Student: The target is the type I-E CRISPR-associated protein Cse2/CasB from Nocardia.

Target sequence: MSAQPAVGFDGFYWSDRAAWGGRRPPALVLVGLRRAAAQPPGTSPSMWPYLSTLTRNGFVGDDLHAEHIALGIFAAHQRVRRDPVHVQGREFAAVLGRVRAHDPGMTPGLDRRFAAAATSATRTELATHLHSLIARLRPLRKSGFDYDQLYQDIRDWEDQELSPQIRRRWESRYFIAERASAGHPVTAFLTSLNTQELHGEQ

Starting nanobody sequence: QVQLVESGGGLVQPGGSLRLSCVDSRSISDYSSMNWYRQAPGKERELVAALFFNGITYYADSVKGRFTISRDNAKNTVYLQMRDLKPEDTAVYYCNLRSRRPGGASPWGQGTQVTVSS

Tutor: All structures and effects on binding here are a model's predictions, with nothing measured in an assay.

Student: How does the binder fare with p.Asn54Asp + p.Ser106Gln, in CDR2 and CDR3?

Tutor: It ranks far lower than the starting design, which remains the running best. Binder Asn54 originally rests against target Arg56, while binder Ser106 has no steady partner. Aspartate might seem a good match for arginine, but the variant cannot be placed reliably on the target, and neither mutation can be blamed alone.

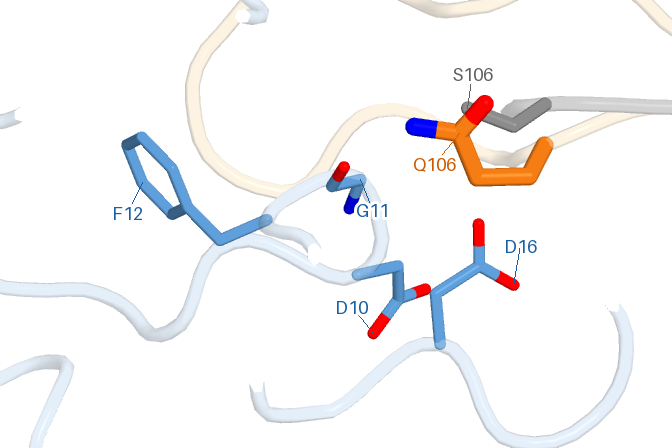
The p.Ser106Gln site with target Asp10, Gly11, Phe12 and Asp16, showing the old side chain gray, the new one orange and the target blue. Each close-up shows one of several predicted models, with close polar atoms joined by dashes; a bond that most other predictions lack is treated as absent in the text.

Student: What about p.Phe53Val + p.Arg98Tyr, in the same two loops?

Tutor: That ranks far worse than the running best. Binder Phe53 lies against target Arg56, and binder Arg98 forms a salt bridge to target Asp16, hydrogen-bonds to the backbone of target Pro49 and touches target Tyr50. The variant has no dependable pose, perhaps because tyrosine lacks the charge for that bridge.

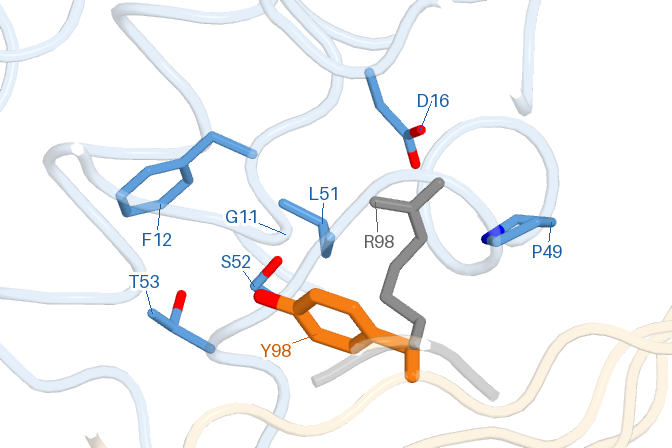
The p.Arg98Tyr mutation, laid onto the earlier pose, with target Asp16 and Pro49.

Student: And p.Ser32Asp + p.Ser99Arg, in CDR1 and CDR3?

Tutor: This pair also ranks far lower, with no trustworthy placement. Binder Ser32 hydrogen-bonds to the backbone of target Leu51, and binder Ser99 only grazes target Ser52. Both small neutral side chains become larger and charged, which this target loop may not accommodate.

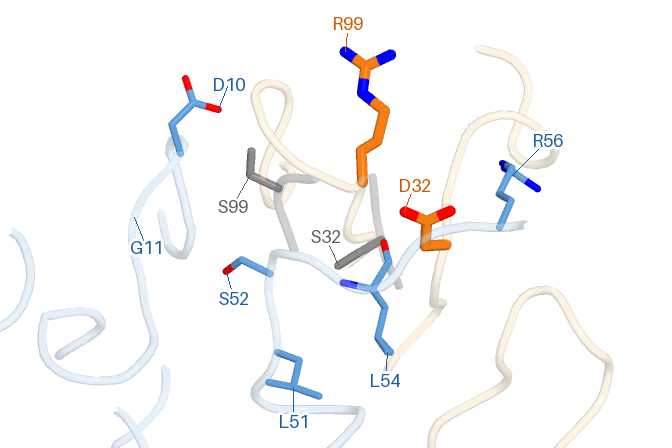
The p.Ser32Asp + p.Ser99Arg sites with target Leu51, Ser52 and Leu54.

Student: What happens with p.Phe53Pro + p.Arg100Gly, in CDR2 and CDR3?

Tutor: It ranks about level with the running best and is not kept. Binder Pro53 still lies against target Arg56 and adds a hydrogen bond to it through the binder's backbone. Binder Gly100 brushes target Ser52 as the arginine does, so neither large side chain appears essential here.

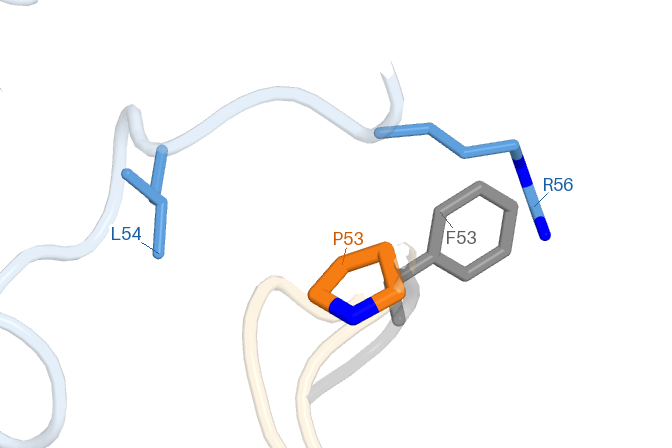
The p.Phe53Pro site with target Leu54 and Arg56.

Student: How about p.Arg98Met + p.Arg101Tyr, both in CDR3?

Tutor: The variant ranks far worse, and its position on the target is uncertain. Methionine is long and flexible like binder Arg98 but cannot form a salt bridge with target Asp16. Binder Arg101 only skims target Ser52, so position 98 is the likelier cause.

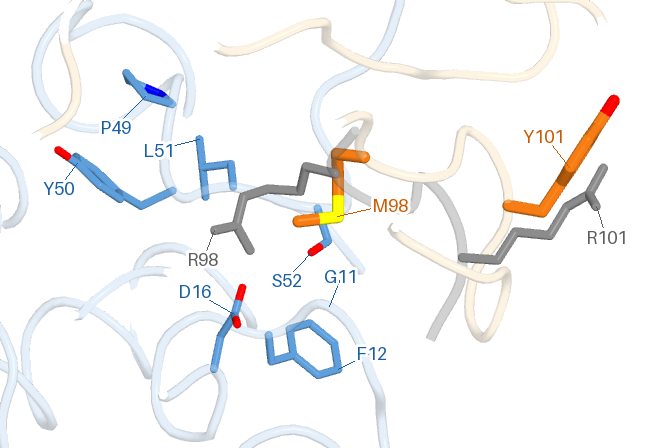
The p.Arg98Met + p.Arg101Tyr mutations, laid onto the earlier pose, with target Asp16, Pro49 and Ser52.

Student: Where does p.Phe53Tyr + p.Arg98Asp rank?

Tutor: Far lower, with no reliable pose. Tyrosine merely adds a hydroxyl to the binder ring beside target Arg56. Aspartate, however, replaces the positive partner of target Asp16 with a short, negative side chain, plausibly the more damaging change.

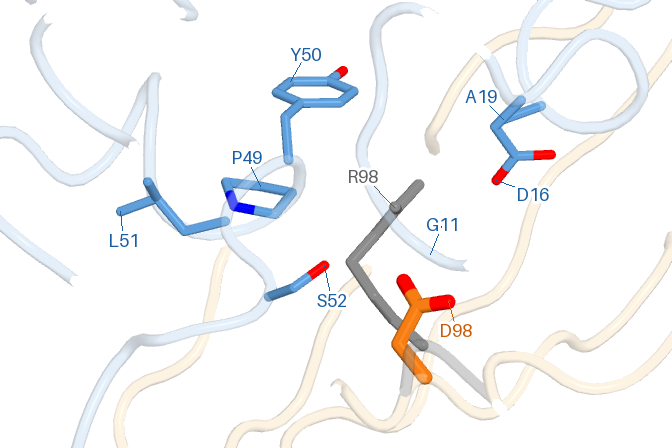
The p.Arg98Asp mutation, laid onto the earlier pose, with target Asp16, Pro49 and Tyr50.

Student: What does p.Phe52Pro + p.Arg101Ser do, in CDR2 and CDR3?

Tutor: It ranks higher and becomes the running best. Binder Phe52 touches target Trp48, Pro49 and Leu54, whereas proline keeps only Trp48. Elsewhere, binder Ala50 now meets target Pro49, and binder Asn54 meets target Trp48, so the smaller, rigid proline may let CDR2 settle closer. Binder Ser101 gives up the arginine's faint touch on target Ser52. The two mutations arrive together, so their contributions cannot be separated.

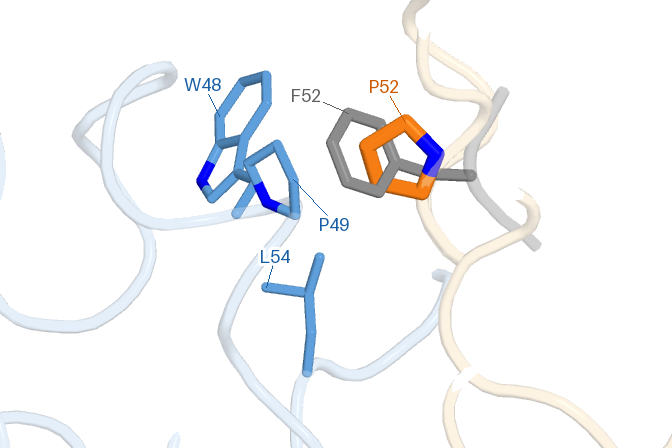
The p.Phe52Pro site with target Trp48, Pro49 and Leu54.

Student: On that background, what about p.Ser32Arg + p.Arg98Glu?

Tutor: It ranks far worse. In the running best, binder Arg98 pairs with target Asp16 and hydrogen-bonds to the backbones of target Gly11 and Pro49, while binder Ser32 sits against target Leu51 and Ser52. The variant has no credible placement. Glutamate probably fails in arginine's roles, and a bulky residue at binder position 32 may add crowding.

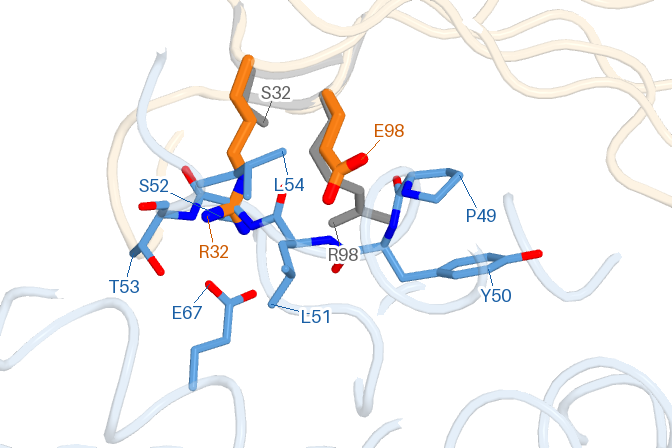
The p.Ser32Arg + p.Arg98Glu mutations, laid onto the earlier pose, with target Pro49, Leu51 and Ser52.

Student: And p.Phe53Trp alone?

Tutor: That ranks lower than the running best. Binder Trp53 lies against target Thr55 and Arg56 just as phenylalanine does. The larger ring finds no new partner, though the contacts do not explain the drop.

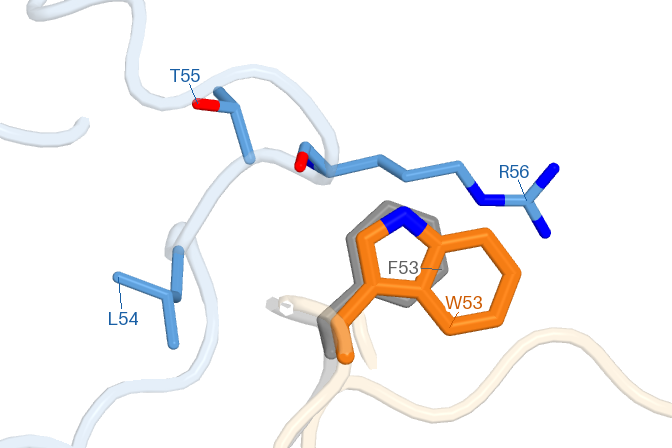
The p.Phe53Trp site with target Leu54, Thr55 and Arg56.

Student: How does p.Arg100Met + p.Ala105Gly fare, within CDR3?

Tutor: It ranks far lower and cannot be positioned with confidence. Binder Arg100 and Ala105 only graze target Ser52 and Phe9, respectively, which hardly accounts for so large a fall. Glycine might loosen the loop, but that is conjecture.

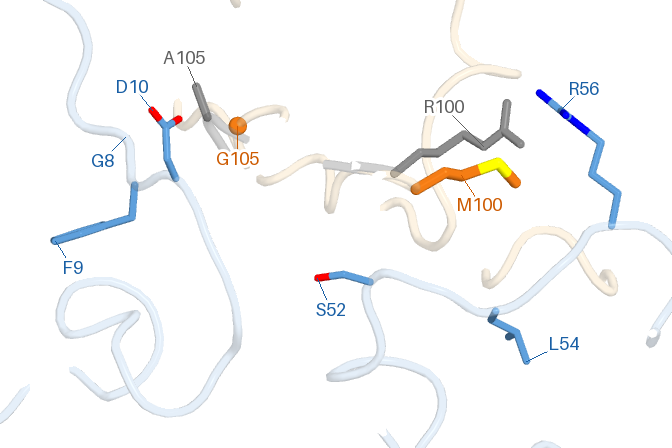
The p.Arg100Met + p.Ala105Gly sites with target Phe9 and Ser52.

Student: What about p.Ser99Pro + p.Arg100Val?

Tutor: This too ranks far worse, without a dependable pose. Both original binder residues make only glancing contact with target Ser52. Proline and branched valine restrict the backbone, so they may reshape CDR3 right beside binder Arg98.

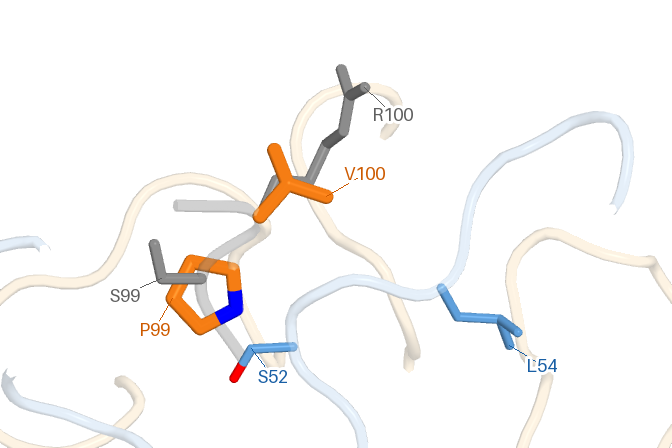
The p.Ser99Pro + p.Arg100Val sites with target Ser52 and Leu54.

Student: What does p.Arg98Trp do by itself?

Tutor: It ranks far lower, and here the loss belongs to one position. No reliable pose emerges. Tryptophan offers a broad surface, but presumably cannot replace a charged group that reaches target Asp16 and the backbones of target Gly11 and Pro49 at once.

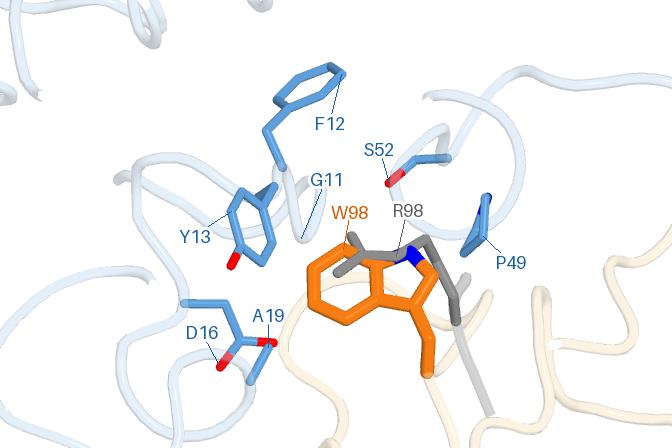
The p.Arg98Trp site with target Gly11, Asp16 and Pro49.

Student: And p.Ser106Asn, in CDR3?

Tutor: This variant ranks far higher and takes over as the running best. Binder Ser106 scarcely reaches target Gly8 and Gly11, whereas asparagine hydrogen-bonds to target Asp16 and the backbone of target Gly11. Its amide reaches farther and can both donate and accept hydrogen bonds, so it probably reinforces the patch that binder Arg98 holds.

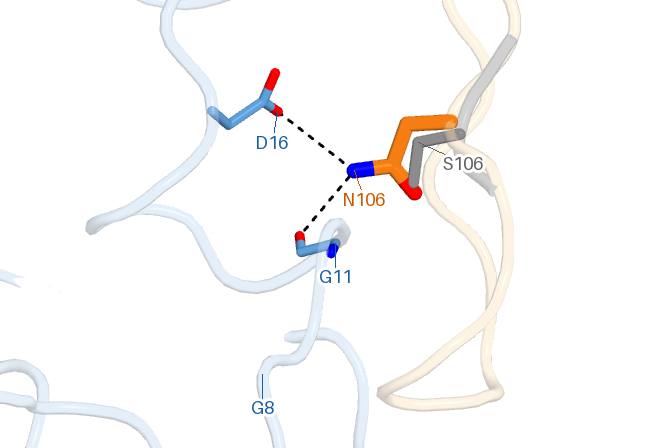
The p.Ser106Asn site with target Gly8, Gly11 and Asp16.

Student: How does p.Arg98Phe + p.Pro102Ile compare, also in CDR3?

Tutor: It ranks far worse, with its placement unresolved. Phenylalanine cannot supply the salt bridge or side-chain hydrogen bonds of binder Arg98. Replacing binder Pro102, which rests on target Phe12, may cost something too.

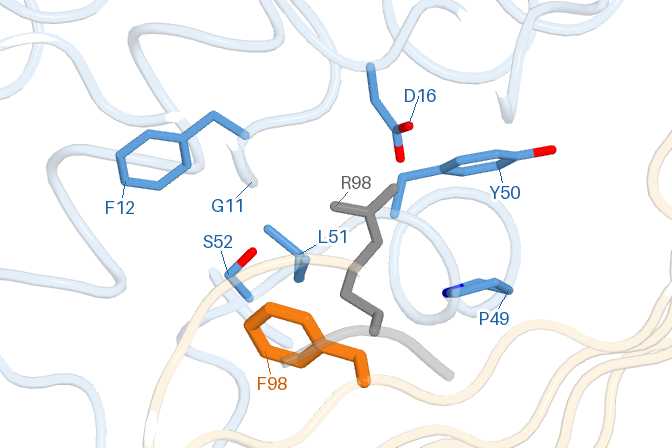
The p.Arg98Phe mutation, laid onto the earlier pose, with target Gly11, Phe12, Asp16 and Pro49.

Student: What happens with p.Ser32Thr + p.Arg100Ser?

Tutor: The pair ranks far lower. Binder Thr32 keeps the hydrogen bond to the backbone of target Leu51 and the contact with target Ser52. Binder Ser100 still brushes target Ser52 but no longer target Leu54, and binder Ser33 loses its contact with target Pro49. These small shifts leave the size of the drop unexplained.

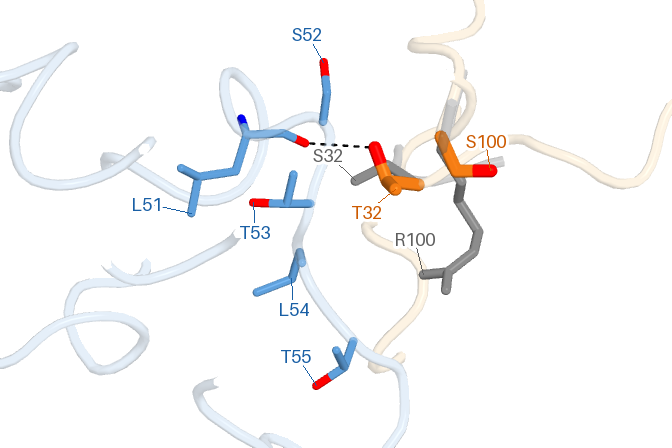
The p.Ser32Thr + p.Arg100Ser sites with target Leu51, Ser52 and Leu54.

Student: What about p.Phe53Val + p.Tyr58His, both in CDR2?

Tutor: It ranks better, so both mutations join the running best. Binder Val53 keeps target Thr55 and Arg56 as neighbours and adds target Leu54, while binder His58 rests on target Pro49 as tyrosine does. The gain comes although binder Ser33 loses contact with target Pro49. Compact, hydrophobic valine may fit this target loop more snugly, but histidine could also contribute.

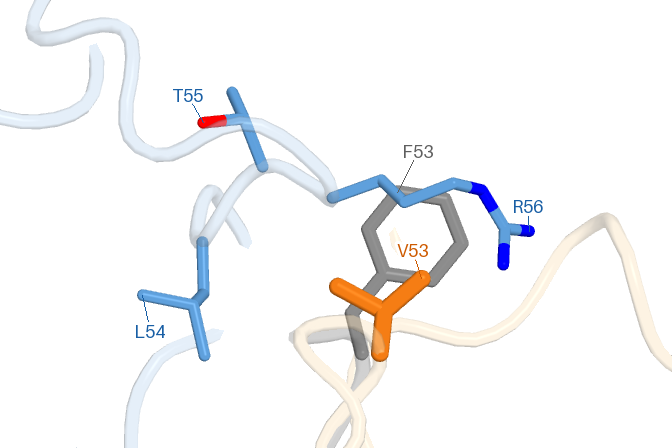
The p.Phe53Val site with target Leu54, Thr55 and Arg56.

Student: Where does p.Val53Pro rank?

Tutor: Lower, so valine stays. Proline touches the same target residues, Leu54, Thr55 and Arg56, and binder Ser33 regains target Pro49. In the framework, however, binder Tyr37 loses target Ala19 and binder Leu47 loses target Tyr50, suggesting that the nanobody sits a little differently.

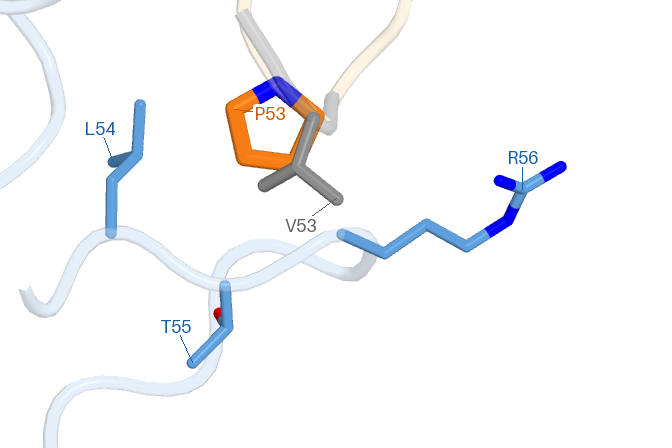
The p.Val53Pro site with target Leu54, Thr55 and Arg56.

Student: And p.Arg100Gly alone?

Tutor: Its rank is essentially unchanged, and it is not carried forward. Binder Arg100 now hydrogen-bonds to the backbone of target Leu54, whereas glycine only skims target Ser52, and binder Leu47 loses target Tyr50. In apparent compensation, binder Pro102 meets target Thr53, and binder Gly104 bonds backbone to backbone with target Gly11. Binder Asn106 trades one hydrogen bond with target Asp10 for another.

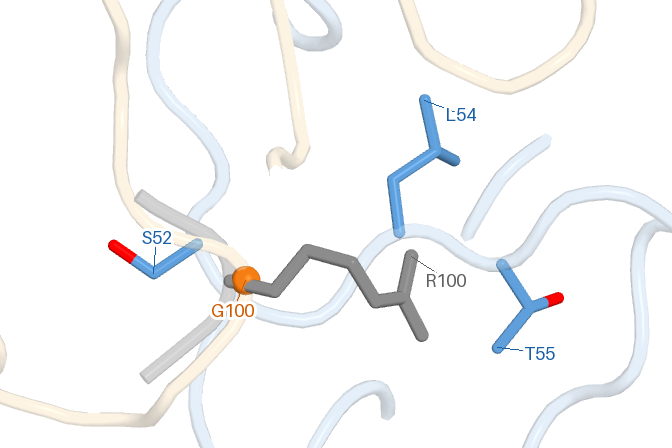
The p.Arg100Gly site with target Ser52, Leu54 and Thr55.

Student: Which design ranks best overall?

Tutor: The one carrying p.Phe52Pro + p.Phe53Val + p.Tyr58His + p.Arg101Ser + p.Ser106Asn. It ranks far higher than the start, and its interface is predicted with confidence.

Final sequence: QVQLVESGGGLVQPGGSLRLSCVDSRSISDYSSMNWYRQAPGKERELVAALPVNGITHYADSVKGRFTISRDNAKNTVYLQMRDLKPEDTAVYYCNLRSRSPGGANPWGQGTQVTVSS

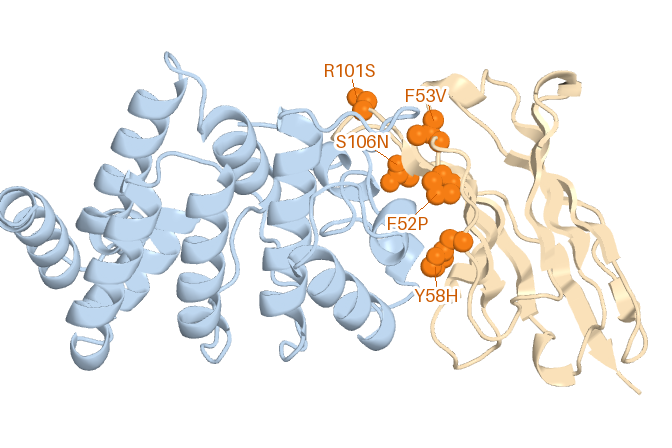
The whole final complex, with the target pale blue, the binder pale orange and the side chains that differ from the start as orange spheres.

Student: So what does this target want from a binder?

Tutor: The predictions favor a polar anchor in CDR3 around target Gly11 and Asp16. Binder Arg98 supplies positive charge and hydrogen bonds, and binder Asn106 adds a short amide that also reaches the backbone of target Asp10. The longer glutamine at 106 appears only in a pair that ranks far lower.

In CDR2, they favor compact side chains, with binder Pro52 against target Trp48 and binder Val53 along target Leu54 to Arg56, plus a ring at binder position 58 on target Pro49, though these mutations arrive in pairs. They also favor keeping the small binder Ser32 beside target Leu51. The binder's framework residues Tyr37, Gln39, Arg45 and Trp108 cover target Ala18, Ala19 and Gly21, but no variant tests them.

Above all, the predictions argue against replacing binder Arg98, since every variant that does so ranks far lower. They also disfavor tryptophan at binder position 53 and suggest caution at positions 32, 99 and 105. Binder position 100 tolerates glycine, but its other replacements, all in pairs, rank far worse, so a faint contact does not make a residue safe to change.